A tyrosine near the end of a helix, with leucines and aspartates nearby, marks the site on this target, a putative bacterial transcriptional regulator. The binder is an antibody Fv. Nothing here has been tested at the bench: every structure and every effect on binding is a model's prediction.

Target sequence: MSHLSYKKLWKRLIDLDLTKTQLREGAGISTSTMSRLKVGSNVNTEVIVKICDYLSCRVEDICELEKSE

Starting design: VH: EVQLVESGGGVVQPGRSLRLSCAASGFTFSDYWMHWVRQAPGKGLEWVAVIGSDGAKKYYADSVKGRFTISRDNSKSTLYLQMNNLRAEDTAVYYCAREFQYSRSRYYRGILELDYWGQGTLVTVSS VL: QSVLTQPPSVSAAPGQKVTISCSGSSSNIGIKSVSWYQQLPGTAPKLLIYDNSKRPSGIPDRFSGSKSGTSATLGITGLQTGDEADYYCGTWELKINAYVFGGGTKLTVL

Predicted structure:
């Protein structure tokens, strides 16, 4: 079974010298949604849109399918 | 022809309020994100604020946060800037500017340019 | 401090070439498109270059733009006295959720 991984998002923040707080505030994401992203839980696709608009990137730049064990 | 006409500038005392307007014509106003940019006499450009096409998203420069409010009325094709608790450093010509539009859904590359500007309205904050 | 750094002035003779630099960081120029604005004396700014290097309709090809890493450059060839103006770079800064301009460069054509 595959799941969505946000490891690419966290690496991108490091490359941009951005904090998770700056992402949350800049993209307009709730703290509860931010907690879900940190642990790899499901989020509304609207959240993905907000992040991509903020970072000016594509969906595949911040997440990818990862095989669960 | 795209036109942006600012109004509402004037001379006010510190601590007072002023409301600027920008009348837009020649394009579908409700499709565009709109900006305020100011320029103190003899100084460079300073970005002030932006508002999204439906009025939901708003961003402000740190220098004006908590004092200025950007808003719009799409039925009147008009952009507004409410300026409260004015300071001497707010003295400037205030420009209304349109954000260059591709569909925002196609803007993933971070393209953001101010393609049309008004001629500005002068705000002087003086005792 | 301007987030984007430009030289305060440049000058050259008519017919010659100048470049104007704009230095930023990874959270602005490094990820966002750069635009350039021309402000002739006593007038409102106008868009000169967008998307790093593209010219709006009506801007002659002697104006050029480029971006490398966290820096951008405006090039002007065939200088004319009518090019005397202030030139600003601009882009979005992610760290503060704000549009930012450089401090401006005054071009003098001698």
């Amino acid at each position: 079974m595959s799941h969505l991984s946000y490891k690419k998002l966290w690496k991108r923040l490091i490359d941009l010298d951005l904090t998770k707080t700056q992402l949350r505030e800049g993209a307009g994401i709730s703290t509860s949604t931010m907690s879900r992203l940190k642990v790899g839980s499901n989020v509304n696709t609207e959240v993905i849109v907000k992040i991509c608009d903020y970072l000016s990137c594509r969906v595949e730049d911040i997440c990818e399918l990862e095989k669960s064990e | 022809e795209v036109q942006l006409v600012e109004s509402g500038g004037g001379v006010v005392q510190p601590g007072r309020s002023l409301r600027l307007s920008c009348a837009a014509s020649g394009f579908t106003f409700s499709d565009y994100w709109m900006h305020w940019v100011r320029q103190a006499p003899g100084k460079g450009l300073e970005w002030v604020a932006v508002i999204g096409s439906d009025g939901a998203k708003k961003y402000y420069a740190d220098s004006v946060k908590g004092r200025f409010t950007i808003s719009r009325d799409n039925s009147k094709s008009t952009l507004y800037l409410q300026m409260n608790n004015l300071r001497a450093e707010d003295t400037a010509v205030y420009y209304c500017a349109r954000e260059f539009q591709y569909s925002r859904s196609r803007y993933y590359r971070g393209i953001l340019e101010l393609d049309y500007w008004g001629q500005g309205t002068l705000v002087t904050v003086s005792s | 401090q301007s987030v984007l750094t430009q030289p305060p002035s440049v000058s050259a003779a008519p017919g010659q070439k100048v470049t104007i630099s704009c230095s930023g960081s990874s959270s602005n120029i490094g990820i966002k498109s750069v635009s350039w604005y021309q402000q002739l004396p006593g007038t409102a700014p106008k868009l000169l270059i967008y998307d790093n290097s593209k010219r709006p309709s009506g801007i002659p090809d002697r104006f050029s733009g480029s971006k490398s890493g966290t820096s951008a450059t405006l090039g002007i060839t065939g200088l004319q006295t009518g090019d005397e103006a202030d030139y600003y770079c601009g882009t979005w800064e992610l760290k503060i959720n704000a549009y930012v301009f450089g401090g401006g460069t005054k071009l003098t054509v001698l």

Numbering runs sequentially along each chain, without an antibody scheme. Binder residues carry VH or VL, and the rest belong to the target.

That tyrosine is Y54. At the start, VL L94 rests against it and L18, while VL K32 hydrogen-bonds to its backbone and to S56. VL K95 forms a salt bridge with D17, VL I31 touches L16, and VH Y108 lies along S56, C57 and R58. Each mutant is built from, and compared with, the incumbent, the best design so far.

## VH K57R

Does VH K57R show enhanced affinity over the starting design? Yes, predicted affinity is enhanced. The lysine in CDR-H2 has no steady contact, whereas arginine hydrogen-bonds to the backbone of G26 and A27 and lies against G28. Its longer reach and multiple donors probably suit this exposed backbone. VH Y59 also engages E25 and G26, though VL K95 loses a hydrogen bond to D17. This mutant becomes the incumbent.

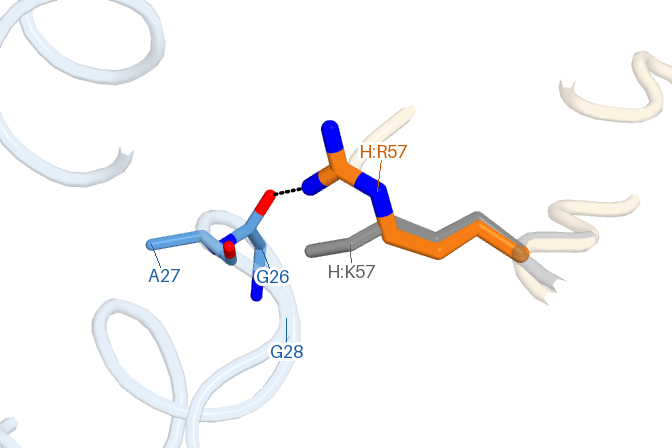
VH K57R beside G26, A27 and G28, with the old side chain gray, the new one orange and the target's residues blue. Here and below, any dashes link polar atoms that lie close in one sampled model; a bond that most other predictions lack is treated as absent in the text.

## VH R104G and I111N

Does VH R104G with I111N strengthen the binder's hold? Yes, the model says it does, and both substitutions are kept. Neither CDR-H3 position touches the target steadily, before or after, so contacts do not explain the gain. An effect on the loop's shape is one possibility.

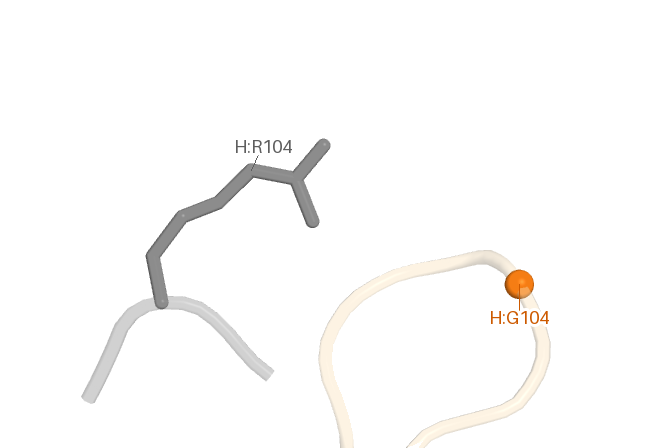
VH R104G, with no target residue near enough to be drawn.

## VH Y108N and VL K95V

Would VH Y108N with VL K95V hurt the grip? Yes, it is predicted to weaken. In the incumbent, VH Y108 only grazes D53, as does its replacement. In CDR-L3, valine keeps the backbone hydrogen bond to Q22 but gives up lysine's packing and salt bridge with D17. The lost charge pair is the likelier cause, though the two substitutions are not separated.

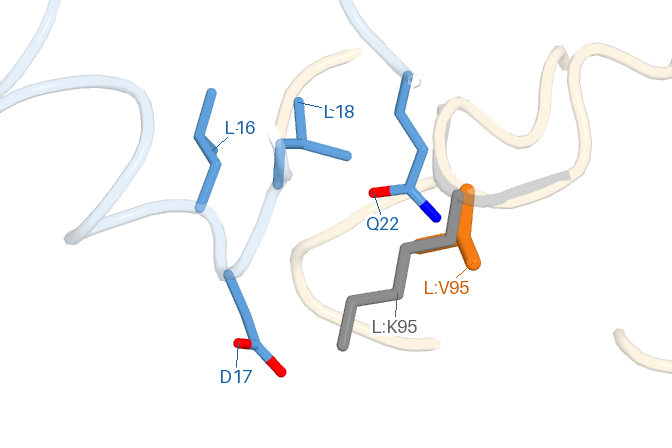
VL K95V with L16, D17, L18 and Q22.

## VL S26L and K95P

If we make VL S26L and K95P, does binding suffer? Yes, severely, by prediction. The model cannot place this mutant with confidence, so we have only the old contacts to reason from. VL S26, in CDR-L1, merely brushes L16. Proline at VL 95 removes the charge facing D17 and constrains a backbone that bonds to Q22, making it the stronger suspect.

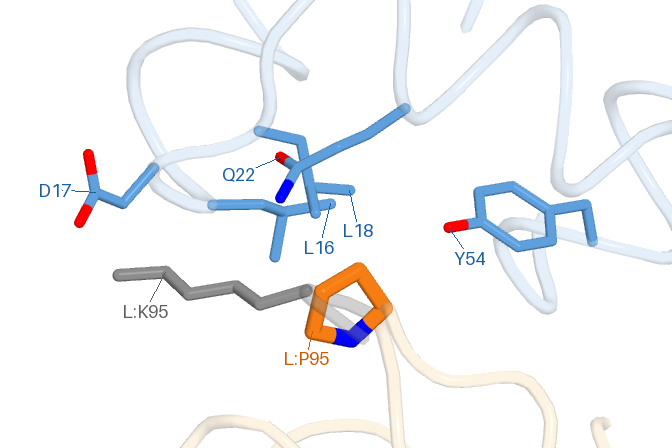
VL K95P with L16, D17, L18, Q22 and Y54.

## VL S26N and I31V

Would VL S26N with I31V be a step backward? Yes, computed binding worsens. Isoleucine at VL 31 sits against L16 and L55, while valine, one carbon smaller, only skims them, along with R12 and S56. Asparagine at VL 26 adds little, brushing D15 and L16. Looser hydrophobic packing plausibly accounts for the loss.

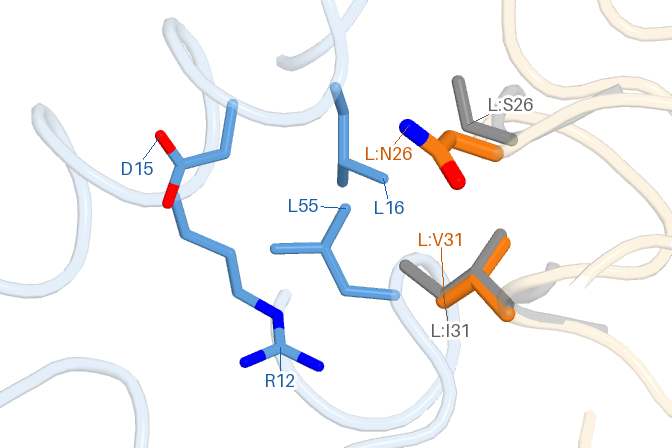
VL I31V and S26N with R12, D15, L16 and L55.

## VH R57Q and Y108T

In short, what should we expect of VH R57Q with Y108T? We expect diminished binding. Glutamine at VH 57 still meets G28 but lacks arginine's hydrogen bond to the G26 backbone. Threonine at VH 108 trades a faint contact with D53 for faint ones with V49 and D53. The missing bond is the clearer change, but either substitution could contribute.

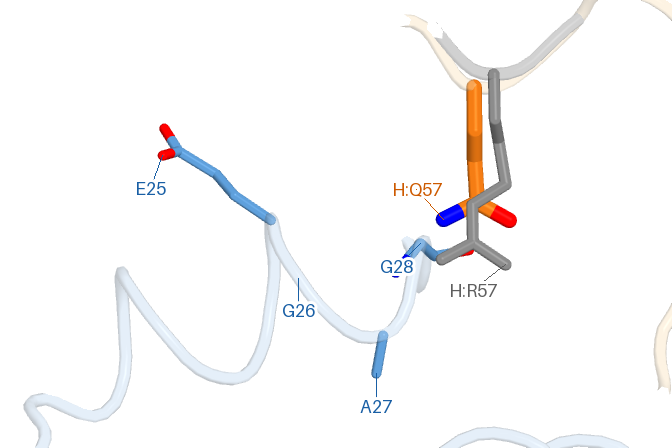
VH R57Q with E25, G26, A27 and G28.

## VL S27N and L94F

Does VL S27N with L94F enhance affinity? No, modelled affinity is comparable. Phenylalanine at VL 94 keeps L18 and Y54 and reaches L55, but the backbone hydrogen bond to Y54 goes. Asparagine at VL 27, where serine had no steady partner, bonds to the L16 backbone. VL W92 also engages Y54, and VL K95 bonds to the D17 backbone. These extra contacts bring no clear gain, so the incumbent stays.

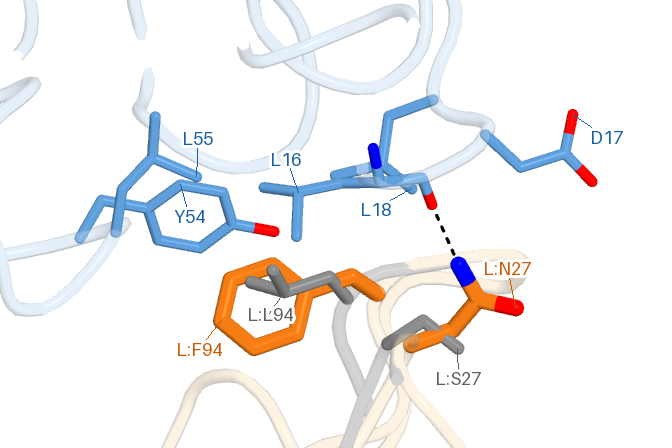
VL L94F and S27N with L16, D17, L18, Y54 and L55.

## VH R57K and VL L94V

Does VH R57K with VL L94V tighten the hold? No, predicted binding gets weaker. Valine preserves leucine's contacts with L18 and Y54, backbone bond included. Restoring lysine, however, loses G26 and G28, and VH Y59 lets go of E25 and G26. This mirrors the first mutant and suggests that positive charge alone is not enough at VH 57.

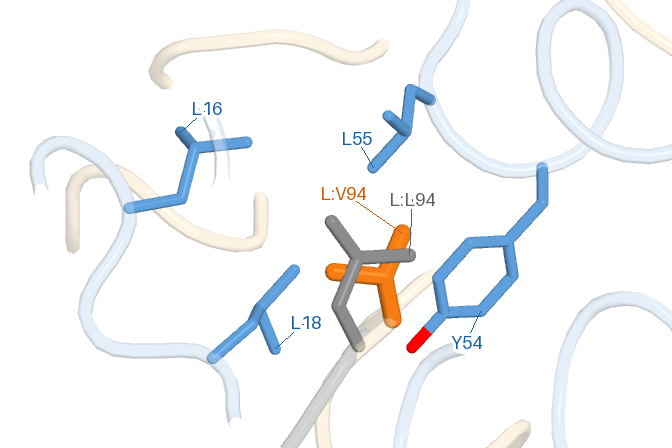
VL L94V with L16, L18, Y54 and L55.

## VH R57Y and VL S26L

Would VH R57Y with VL S26L loosen the grip? Yes, the model expects it to. Leucine at VL 26 makes fuller contact with L16 than serine does. Tyrosine at VH 57, like glutamine, reaches G28 without bonding to G26. The added packing apparently fails to make up for losing arginine.

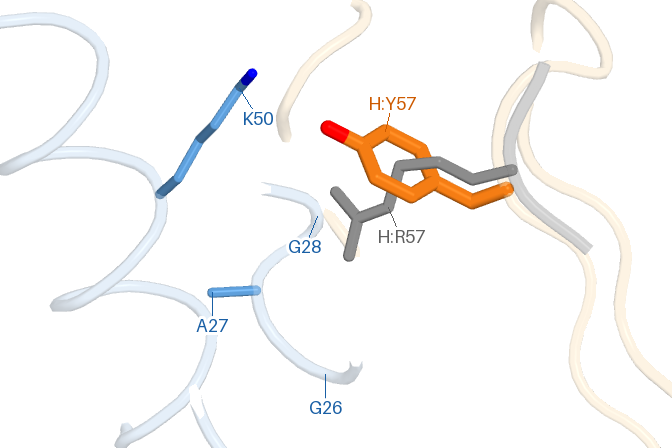
VH R57Y with G26, A27, G28 and K50.

## VL K32L and K95F

If we make VL K32L and K95F, will binding suffer? Yes, the predicted loss is large, and no reliable pose emerges. VL K32, in CDR-L1, had been bonding to S56 and the backbone of D53 and Y54, and VL K95 had been paired with D17. Hydrophobic side chains can supply neither those hydrogen bonds nor that charge, which probably matters, though we cannot divide the blame.

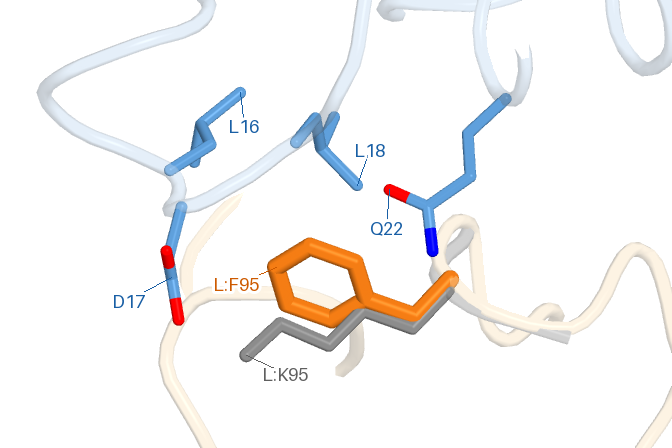
VL K95F laid onto the incumbent's pose, with L16, D17, L18 and Q22.

## VH R109K and VL L94Y

Is VH R109K with VL L94Y a step backward? Yes, a long one in the prediction, with the binder's placement left uncertain. VH R109, in CDR-H3, only grazes D53, and lysine keeps its charge. Phenylalanine was tolerated at VL 94, so tyrosine's extra hydroxyl may sit badly against L18 and Y54, but the VH substitution cannot be cleared.

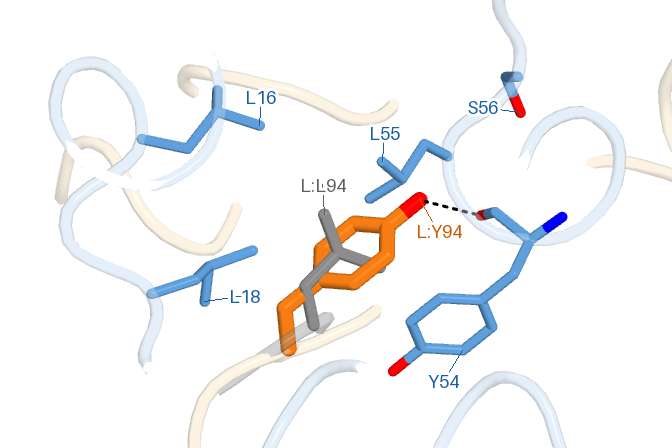
VL L94Y with L16, L18, Y54, L55 and S56.

## VH Y108R and VL K32Y

Briefly, what is the expected effect of VH Y108R with VL K32Y? Binding is expected to fall sharply, and the model finds no convincing pose. Arginine near D53 might look attractive, but VH Y108 hardly reaches that aspartate. Meanwhile, a rigid ring is unlikely to reproduce the bonds from VL K32 to D53, Y54 and S56.

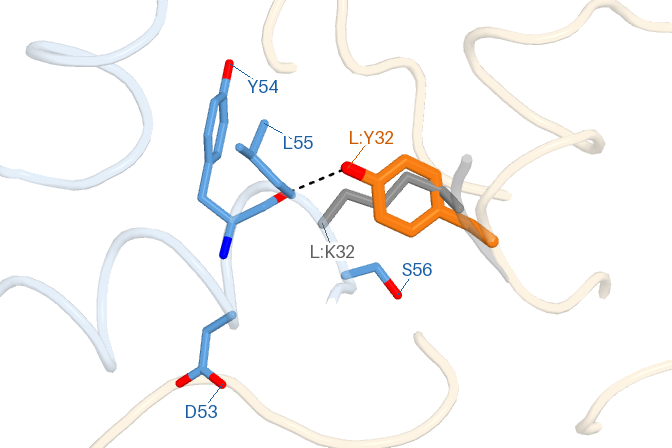
VL K32Y with D53, Y54, L55 and S56.

## VH G110E and L112V

Does VH G110E with L112V enhance affinity? Yes, computed affinity rises, and this mutant becomes the incumbent. Neither CDR-H3 position has a steady contact beforehand, and afterward only the glutamate brushes S56. But the pose shifts. VH Y107 settles onto S56, C57 and R58, while VH R57 releases G26 and G28, and VH Y59 loses its bond to E25. The benefit seems indirect, perhaps from a reshaped loop that presents VH Y107 better.

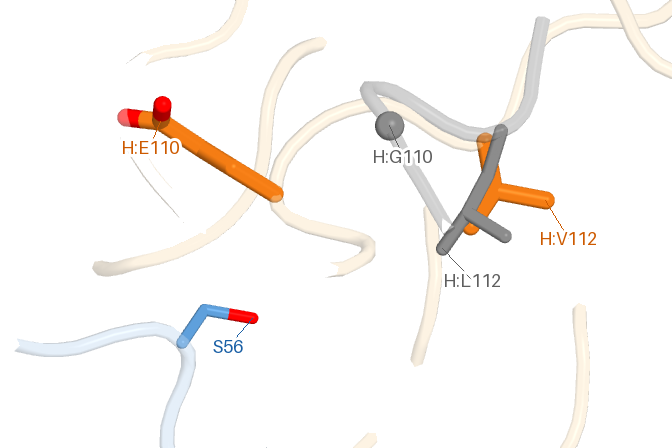
VH G110E and L112V near S56, with the old binder laid onto the new pose.

## VL S26W and Y99F

Does VL S26W with Y99F strengthen binding? Yes, according to the model, and both are carried forward. In the shifted pose, VL S26 touches L16 and bonds to its backbone. Tryptophan gives up that bond but offers the leucine a broad nonpolar face, a plausible source of the gain. VL 99, in CDR-L3, has no steady contact with either ring, though it could act indirectly.

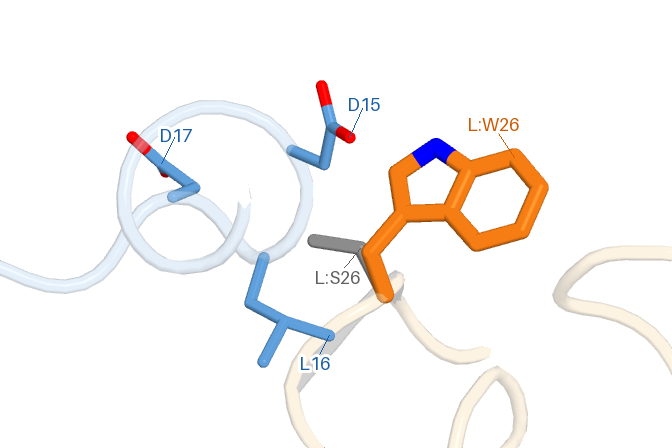
VL S26W with D15, L16 and D17.

## VH Y108R and VL L94I

Would VH Y108R with VL L94I hurt the grip? Yes, predicted binding is far weaker, with no trustworthy pose. VH Y108 now lies against D53 and bonds to S56 through its backbone, an arrangement arginine may upset. Isoleucine branches nearer the backbone than leucine and could also disturb the fit against L18 and Y54.

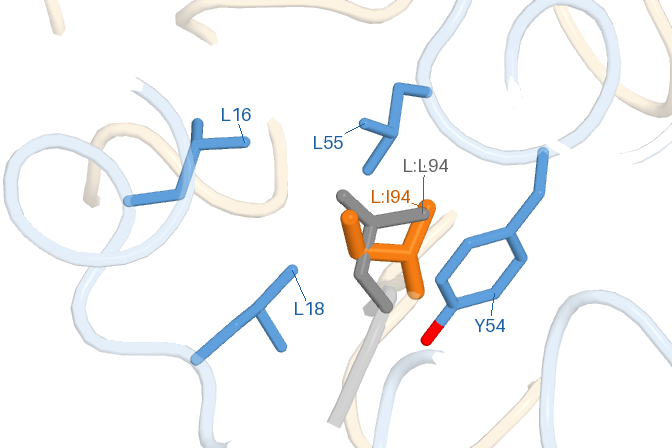
VL L94I with L16, L18, Y54 and L55.

## VH Y108R and VL K32F

If we make VH Y108R and VL K32F, does binding suffer? Yes, it drops steeply in the model, and the pose is again unresolved. Phenylalanine cannot make lysine's hydrogen bond to S56, and the ring against D53 is gone too. Every mutant carrying VH Y108R or replacing VL K32 fares very poorly, but neither change is ever tested alone.

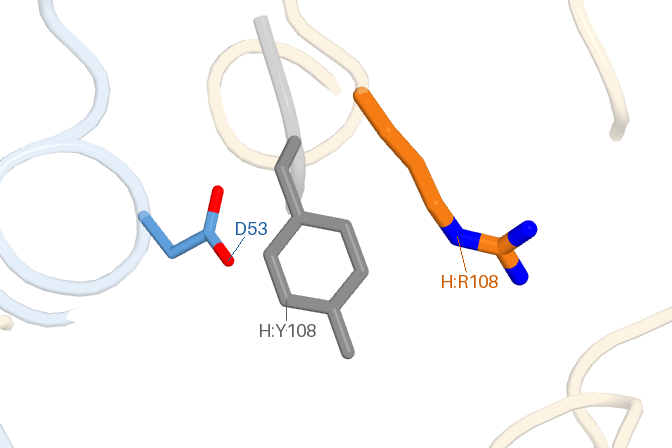
VH Y108R beside D53.

## What the target wants

The best design overall carries VH K57R, R104G, G110E, I111N and L112V, with VL S26W and Y99F. Its predicted binding is far better than the starting design's, and its interface is modelled with confidence.

Final design: VH: EVQLVESGGGVVQPGRSLRLSCAASGFTFSDYWMHWVRQAPGKGLEWVAVIGSDGARKYYADSVKGRFTISRDNSKSTLYLQMNNLRAEDTAVYYCAREFQYSGSRYYRENVELDYWGQGTLVTVSS VL: QSVLTQPPSVSAAPGQKVTISCSGSWSNIGIKSVSWYQQLPGTAPKLLIYDNSKRPSGIPDRFSGSKSGTSATLGITGLQTGDEADYYCGTWELKINAFVFGGGTKLTVL

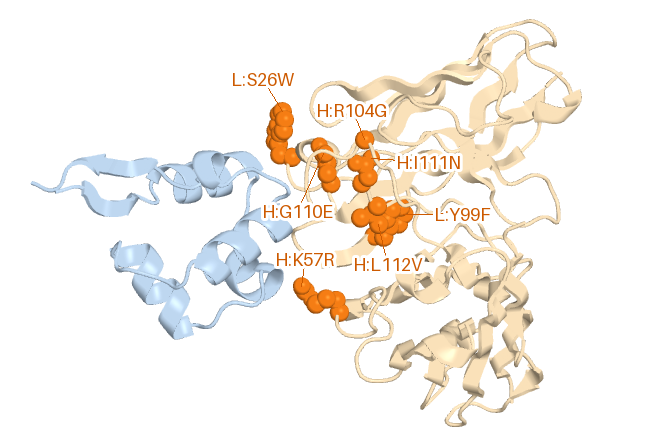
The whole final complex, with the target pale blue, the binder pale orange and the side chains that differ from the start as orange spheres.

The predictions favor hydrophobic cover for the target's leucines and tyrosine: VL W26 and I31 on L16, and VL L94 on L18 and Y54, with VL N97 also touching Y54 and bonding to the G26 backbone. They favor lysines for the polar positions, VL K95 opposite D17 and VL K32 bonding to S56. From CDR-H3 they favor tyrosines, VH Y107 along S56 to R58 and VH Y108 against D53. Arginine is preferred at VH 57, although its contacts fade after the pose shifts.

They disfavor hydrophobic replacements for either lysine, proline at VL 95, a smaller residue at VL 31, tyrosine or a beta-branched residue at VL 94, and arginine at VH 108. All these warnings come from paired substitutions, so each is an inference. The predictions also reward exploring CDR-H3 positions that hardly touch the target.